Scientist: The target is a Cro/Cl family transcriptional regulator: MVLTKQQAIDMFGSGAALGRAVGVTKAAVWQWADPLDQRQTDMVVGAAMRLGKALPEGFNYAPTPTTTAVAA

The starting antibody Fv, with heavy (HC) and light (LC) chains each numbered sequentially, is: VH: EVQLQQSGGELAKPGASVKMSCKSSGYTFADHGMHWAKQAAGAGLEWIGYIDPYNGKTAYNAAFKGKATLAADKSSSTAYMAAAALTSEDSAVYYCAREEWPGLEYWGQGTTLTVSS VL: DVLMTQAPLTLPVSLGDQASISCRSSQALSGDYGLNFFEWYLQKPGQSPALLIYKASNRFSGVPDRFSGSGSGTDFTLKISRVEAEDLGVYYCFQRLGSSHTFGGGTKLEIK

The predicted pose of the binder on its target:
Amino acid sequence: MVLTKQQAIDMFGSGAALGRAVGVTKAAVWQWADPLDQRQTDMVVGAAMRLGKALPEGFNYAPTPTTTAVAA
Amino acid sequence: EVQLQQSGGELAKPGASVKMSCKSSGYTFADHGMHWAKQAAGAGLEWIGYIDPYNGKTAYNAAFKGKATLAADKSSSTAYMAAAALTSEDSAVYYCAREEWPGLEYWGQGTTLTVSS
Amino acid sequence: DVLMTQAPLTLPVSLGDQASISCRSSQALSGDYGLNFFEWYLQKPGQSPALLIYKASNRFSGVPDRFSGSGSGTDFTLKISRVEAEDLGVYYCFQRLGSSHTFGGGTKLEIK
């Protein structure tokens, strides 16, 4: 299950704040996939857990077992 | 709630300078870029440029380099646009708009600049 | 700089008609992950511009589903399936690729 870019940004308050949390620039966050791919989602969730940020309402972070799940 | 309140209209003579403001509230000012756009009477929107209030970095439309100067004051949560060497072609409504994903969803109400001979 | 060319400049319609507005960019607006950094804005009479469509095809929150955006690369289209009075105004395309941005010239949607 992946986050949308808006969901990820909202977790941290801004694209700039998200970029600082995961160690990339705001410009890099803008360029990311939307919805985020699984790697980008995992980075954001990991930063959220480290920083005590809440996951979005109704988002279940449980990796689906598959080789191509993010294609959908 | 996010609000962008722009300064009042300006009347200027040719050759003068003007500085208009865009005061922000309801969000962390330094975390969002500020865009500026021009709309002359009966004309479309022209993008002027952008400022990042966190570090003061700017980007300008080439047509506005040397005409417009963007600034930001973090202590007052206010962005500024200055224009010099005014001519009648600078008469327009000027908008500020907050940068974020997915786009420019918050706009100021506009500041009208009139340059008379 | 990226040139944005809209057509038509003026689009007279009757209420309930379908409307179609095009925008062509002088270069592709795709980023590193294939996103289109292309937006549509509507400026209603006497108002500031408002975001309508982002990523070429995504409706912004609160935008009715009669609005649809399509296209990629250099050619983009906005369609309104049944024009209502609240849809009248000037539509602008906008490219946000990189650090330099460009509005199109505008398309005025007005009643015949």

All structures and binding outcomes here are computed predictions, not measurements.

The first trial changes E to L at HC position 99, G to H at LC 31 and F to L at LC 37. E99 salt-bridges target K26, G31 grazes target Q31, and F37 packs against target W30 and Q31. Is predicted binding weaker or stronger?

Colleague: Much weaker, with no reliable pose. Losing a charge pair and an aromatic ring could both matter.

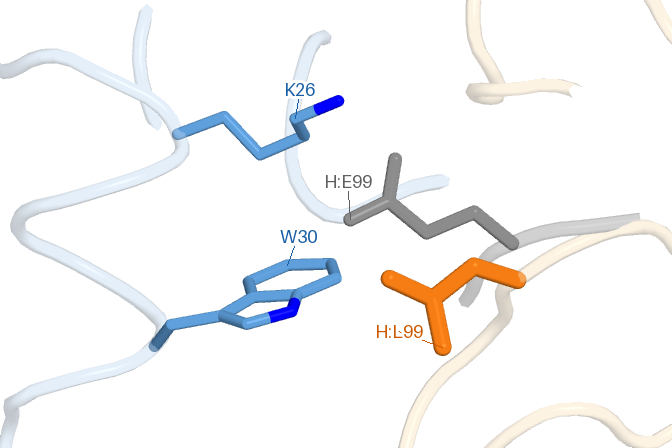
HC E99L near target K26 and W30, with old side chains gray, new ones orange and target residues blue. Here and below, any dashes link polar atoms that lie close in one sampled model; the text counts only contacts that most of the models share.

Scientist: What's the predicted verdict on H to F at HC 32 with Y to D at LC 33? H32 contacts target S14; Y33 lies against target Q31, W32 and A33 and hydrogen-bonds to Q40.

Colleague: Very unfavourable, with no convincing placement. Either substitution could be responsible.

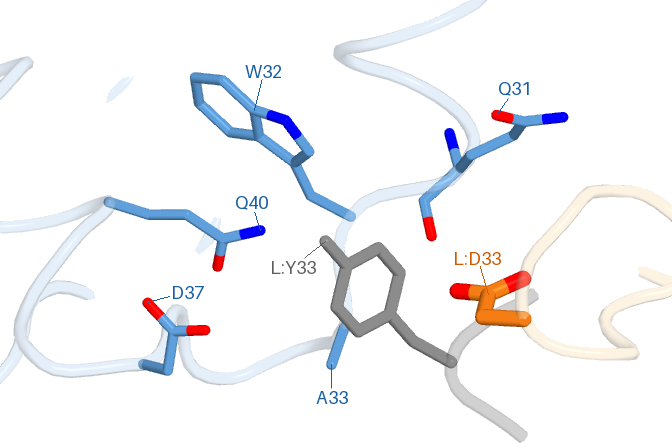
LC Y33D near target Q31, W32, A33 and Q40.

Scientist: Do W to F at HC 101 and R to L at LC 96 leave predicted binding intact? W101 rests on target K5, Q6, I9, W30 and D34; R96 brushes target W30.

Colleague: No, they impair it severely. The pose is uncertain, so contacts cannot explain why.

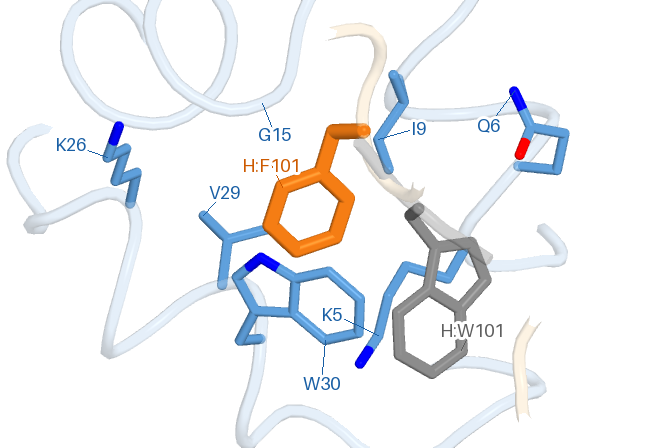
HC W101F near target K5, I9 and W30.

Scientist: What's expected from E to Y at HC 99, W to E at HC 101 and Y to N at LC 33? These replace the partners of target K26, I9 and Q40, respectively.

Colleague: Probably greatly diminished binding. No pose is dependable, but carboxylate seems ill-suited to the target's hydrophobic I9 and W30.

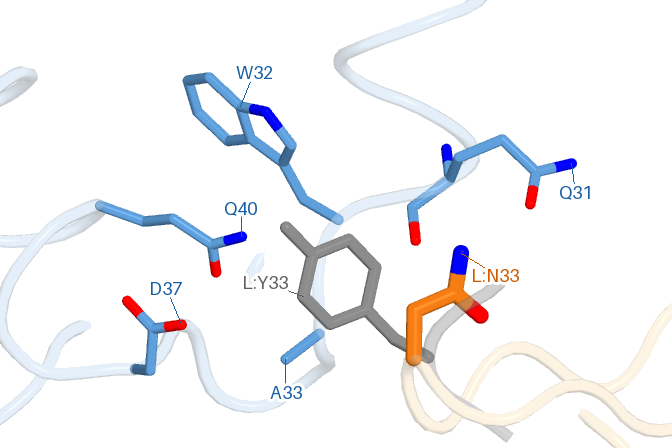
LC Y33N near target Q31, W32 and A33.

Scientist: Is predicted binding preserved with Y to W at HC 50 and F to Y at LC 37? Y50 has no steady contact; F37 meets target W30 and Q31.

Colleague: No, it's sharply reduced, with no settled pose. Either larger side chain might crowd its surroundings.

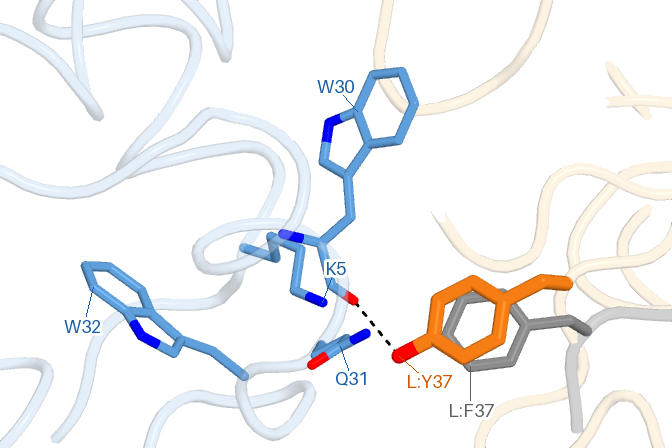
LC F37Y near target W30 and Q31.

Scientist: True or false: W to F at HC 101, beside target I9 and W30, plus L to V at LC 35, against target D34, boosts predicted affinity.

Colleague: True, and this becomes the current lead. F101 keeps target K5, I9 and W30, while V35 makes only glancing contacts. HC D31 gains hydrogen bonds to target S14 and K26, though HC E99 loses its salt bridge. The smaller ring evidently can cover this patch, so its earlier failure may reflect LC R96L or the absence of V35.

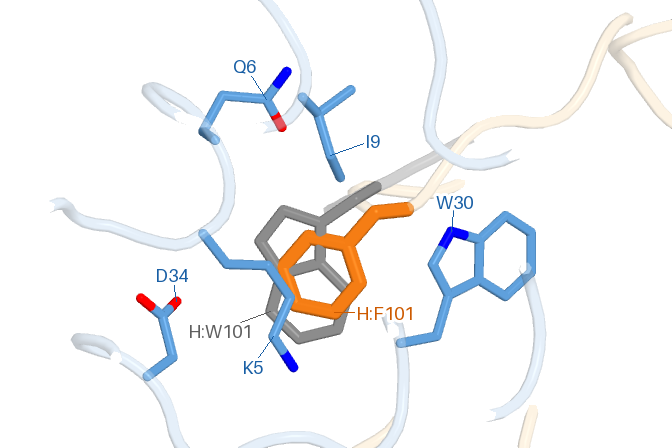
HC W101F near target K5, I9 and W30.

Scientist: On that lead, try H to F at HC 32, G to T at LC 31 and Y to D at LC 33. H32 skims target G13, S14 and K26; G31 grazes target Q31, and Y33 packs against it. Weaker or stronger, as modelled?

Colleague: Far weaker, without a reliable pose. F32 might dislike these polar neighbours, but it isn't tested alone.

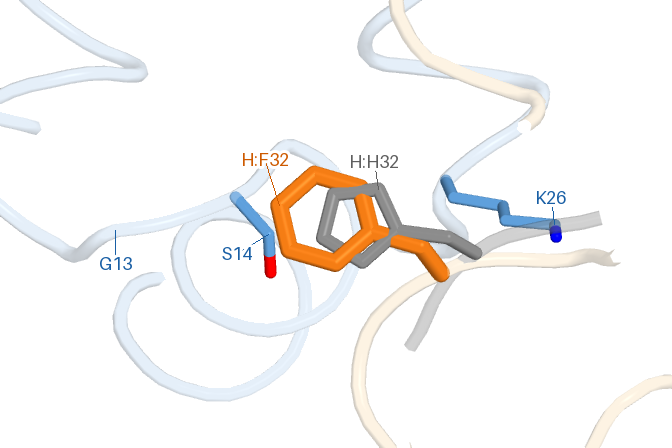
HC H32F near target G13, S14 and K26.

Scientist: What's the computed verdict on P to R at HC 102, V to L at LC 35 and N to S at LC 36? P102 brushes target Q6, V35 skims target K5 and W30 through W32, and N36 has no steady partner.

Colleague: Strongly unfavourable. The placement is too uncertain to suggest a cause.

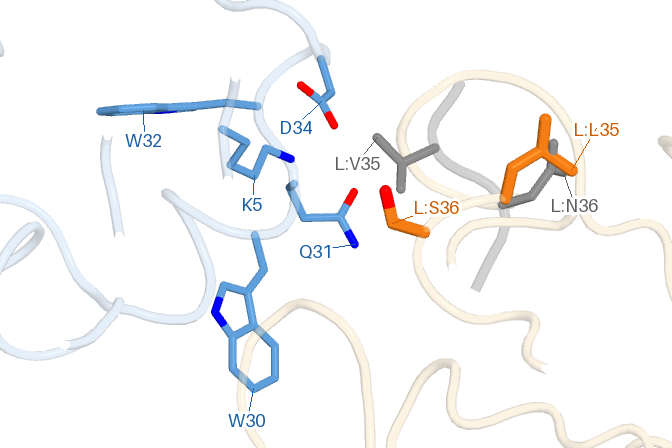
LC V35L and N36S near target W30, Q31 and W32.

Scientist: Take P to R at HC 102 and V to L at LC 35 again, with G to T at LC 31, which grazes target Q31. Does modelled binding stay intact?

Colleague: Yes, and it improves, so all three join the current lead. R102 packs against and hydrogen-bonds to target Q6, plausibly through its long, donor-rich side chain. L35 touches lightly and T31 has no steady contact. The contrast with the previous trial suggests that keeping LC N36 or adding T31 matters, perhaps for loop shape.

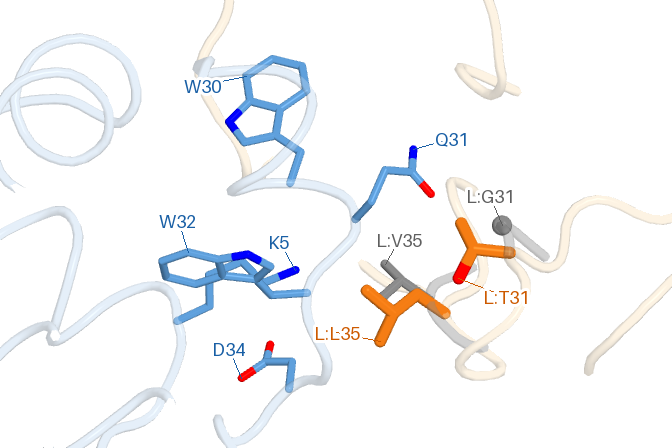
LC V35L and G31T near target W30, Q31 and D34.

Scientist: What's expected from E to Q at HC 100 and F to L at HC 101? E100 contacts target I9 and S14 and hydrogen-bonds to the G15 backbone; F101 covers target K5, I9 and W30.

Colleague: Probably much poorer binding, with no dependable pose. Neutral glutamine may accept that hydrogen bond less strongly, and leucine lacks a flat ring.

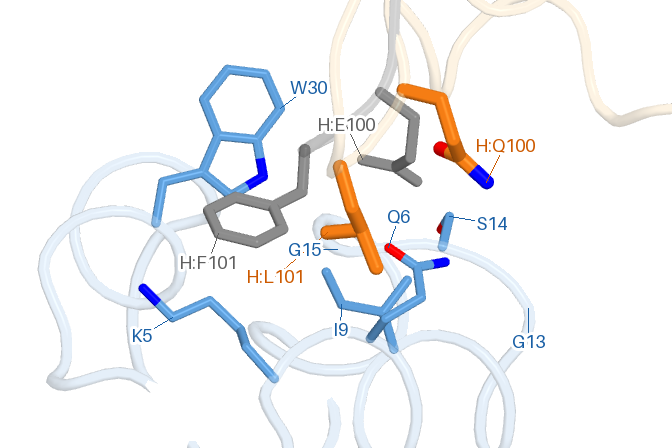
HC F101L and E100Q near target I9, G15 and W30.

Scientist: Is predicted binding preserved with F to W at HC 101, R to K at HC 102 and Y to D at LC 33? The old residues meet the target's I9 patch, Q6 and A33, respectively.

Colleague: No, it's greatly reduced. W101 retains the packing and hydrogen-bonds to target Q6, but K102 only grazes Q6 and D33 has no steady contact. LC K55 loses its salt bridge to target D34 and approaches target K5, so repulsion may contribute.

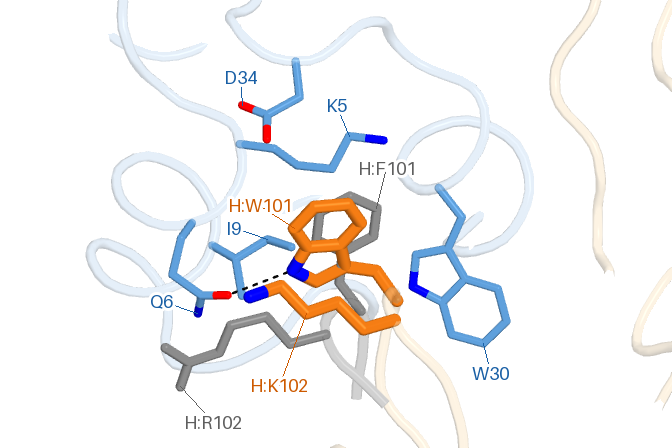
HC F101W and R102K near target K5, Q6 and W30.

Scientist: True or false: E to F at HC 99, F to W at HC 101 and L to D at LC 35 raise predicted affinity. All three old residues touch target W30, L35 only lightly.

Colleague: False; it falls steeply and the pose is unresolved. Two bulkier rings may crowd target W30, or D35 may repel target D34.

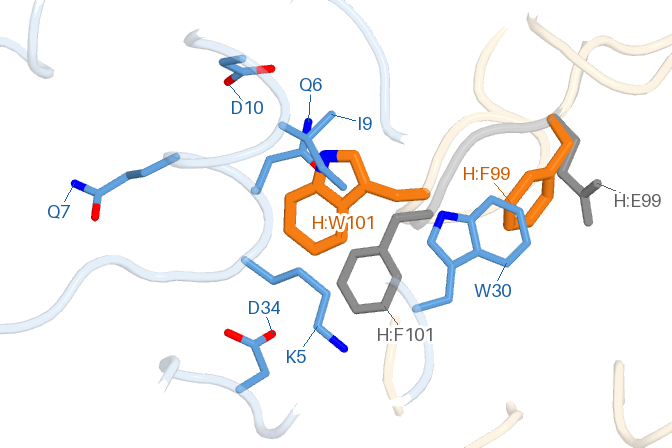
HC F101W and E99F near target I9 and W30.

Scientist: Consider H to N at HC 32, E to S at HC 100 and F to Y at HC 101, replacing contacts with target S14, G15 and W30, respectively. Is predicted binding weaker or stronger?

Colleague: Much weaker, with no trustworthy placement. Serine may be too short to reach the target backbone, though the other substitutions could contribute.

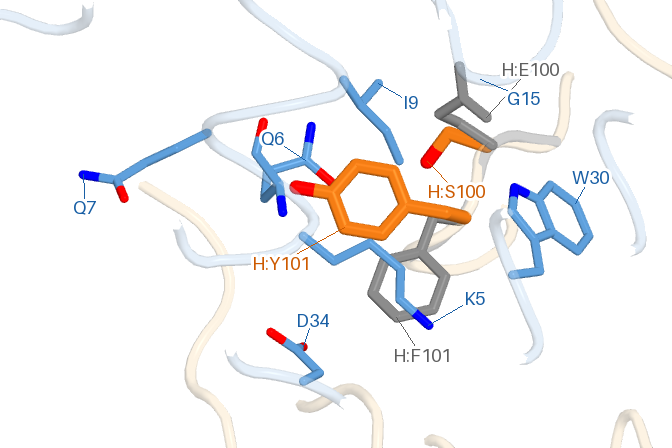
HC F101Y and E100S near target I9, G15 and W30.

Scientist: What's the predicted verdict on H to F at HC 32 and R to P at HC 102? H32 rests against target S14, and R102 bonds to target Q6.

Colleague: Very unfavourable, with no settled pose. Proline cannot donate that hydrogen bond, and F32 has accompanied a large loss each time.

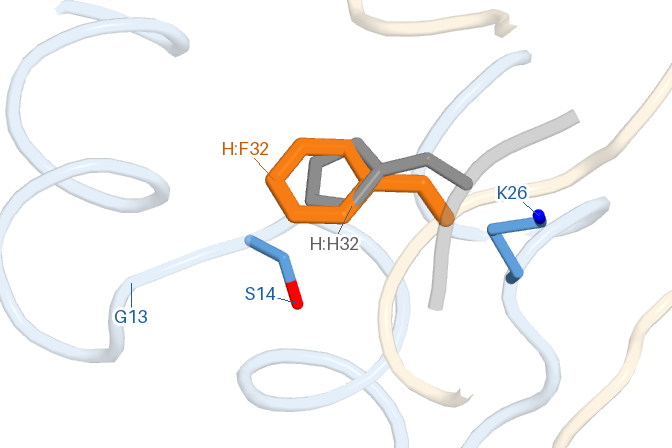
HC H32F near target G13, S14 and K26.

Scientist: Do D to S at HC 31 and T to I at LC 31 leave computed binding intact? D31 salt-bridges target R20, contacts A16 and hydrogen-bonds to S14 and, through backbone, K26. T31 has no steady partner.

Colleague: No, they impair it badly, leaving the pose uncertain. Losing the charge that pairs with target R20 is a plausible cause.

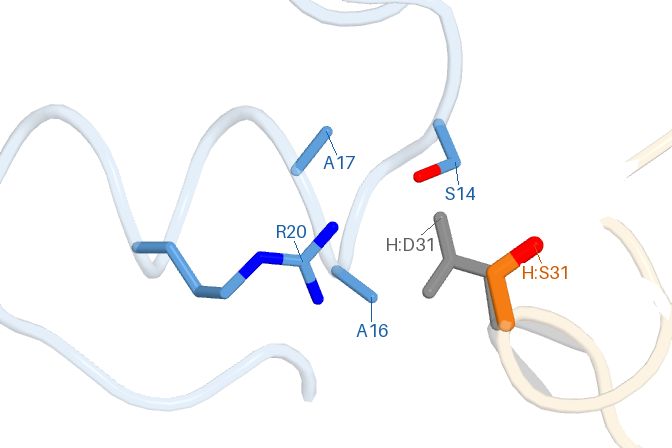
HC D31S near target S14, A16 and R20.

Scientist: What's expected from E to S at HC 100, F to L at HC 101 and L to P at LC 35? E100 bonds to target G15, F101 packs against target W30, and L35 brushes it.

Colleague: Probably a large loss, again without a reliable pose. Both HC contacts may suffer, and proline could distort the LC loop.

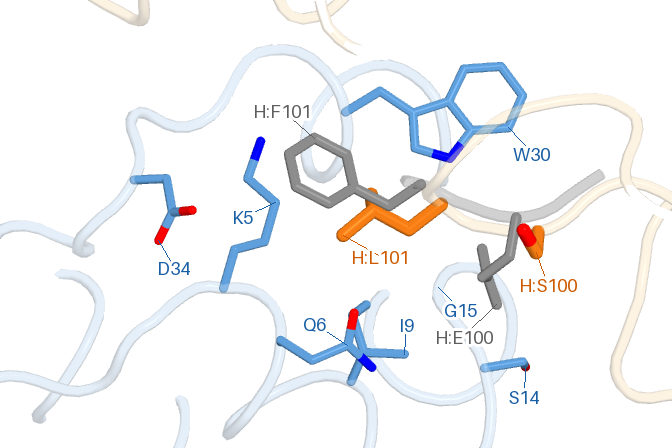
HC F101L and E100S near target I9, G15 and W30.

Scientist: Is predicted binding preserved with Y to D at LC 33, L to S at LC 97 and H to S at LC 101? Y33 contacts target A33; the others have no steady partner.

Colleague: Preserved and improved, so all three are kept. D33 only grazes target Q31, neither serine makes steady contact, and LC L35 now packs against Q31. The contacts don't readily explain the gain, but D33's earlier failures apparently depended on its context.

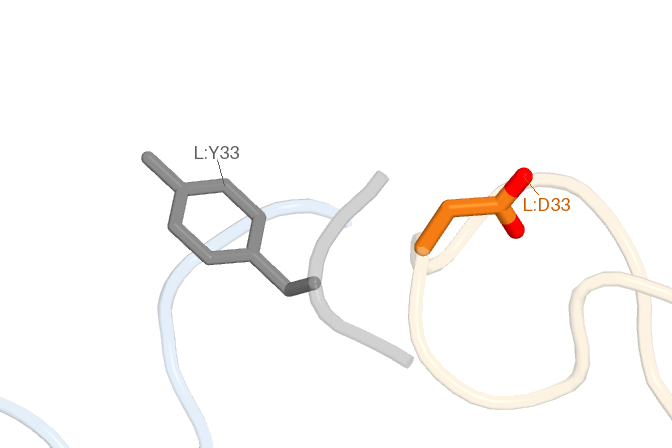
LC Y33D, with no target residue close enough to draw.

Scientist: Which design is best overall?

Colleague: That one, predicted to bind far better than the start, with a confidently modelled interface: VH: EVQLQQSGGELAKPGASVKMSCKSSGYTFADHGMHWAKQAAGAGLEWIGYIDPYNGKTAYNAAFKGKATLAADKSSSTAYMAAAALTSEDSAVYYCAREEFRGLEYWGQGTTLTVSS VL: DVLMTQAPLTLPVSLGDQASISCRSSQALSTDDGLNFFEWYLQKPGQSPALLIYKASNRFSGVPDRFSGSGSGTDFTLKISRVEAEDLGVYYCFQRSGSSSTFGGGTKLEIK

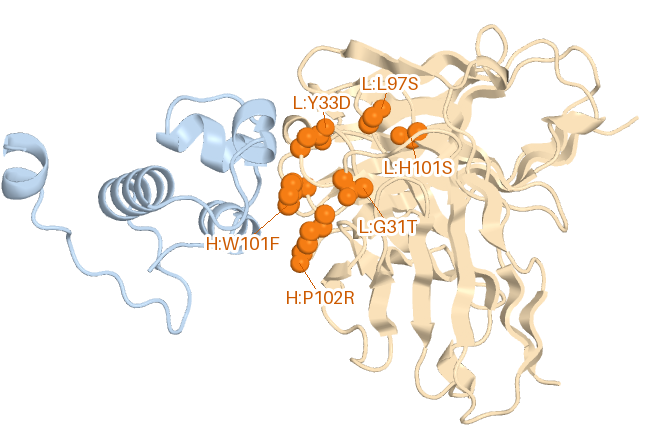
The final complex, with target pale blue, binder pale orange and changed side chains as orange spheres.

Scientist: What does this target want from a binder?

Colleague: The predictions favour an aromatic ring at HC 101, here phenylalanine, over target K5, I9 and W30, with HC E99 and LC F37 also against W30. They favour acidic side chains at HC 31, for target R20 and S14, and HC 100, for the G15 backbone and W30. HC R102 meets target Q6, LC L35 meets Q31, and LC K55 pairs with D34.

They disfavour variants that remove those acids, replace HC H32 or LC F37, or put leucine, tyrosine or glutamate at HC 101. Every substitution came with others, so these individual preferences remain inferences.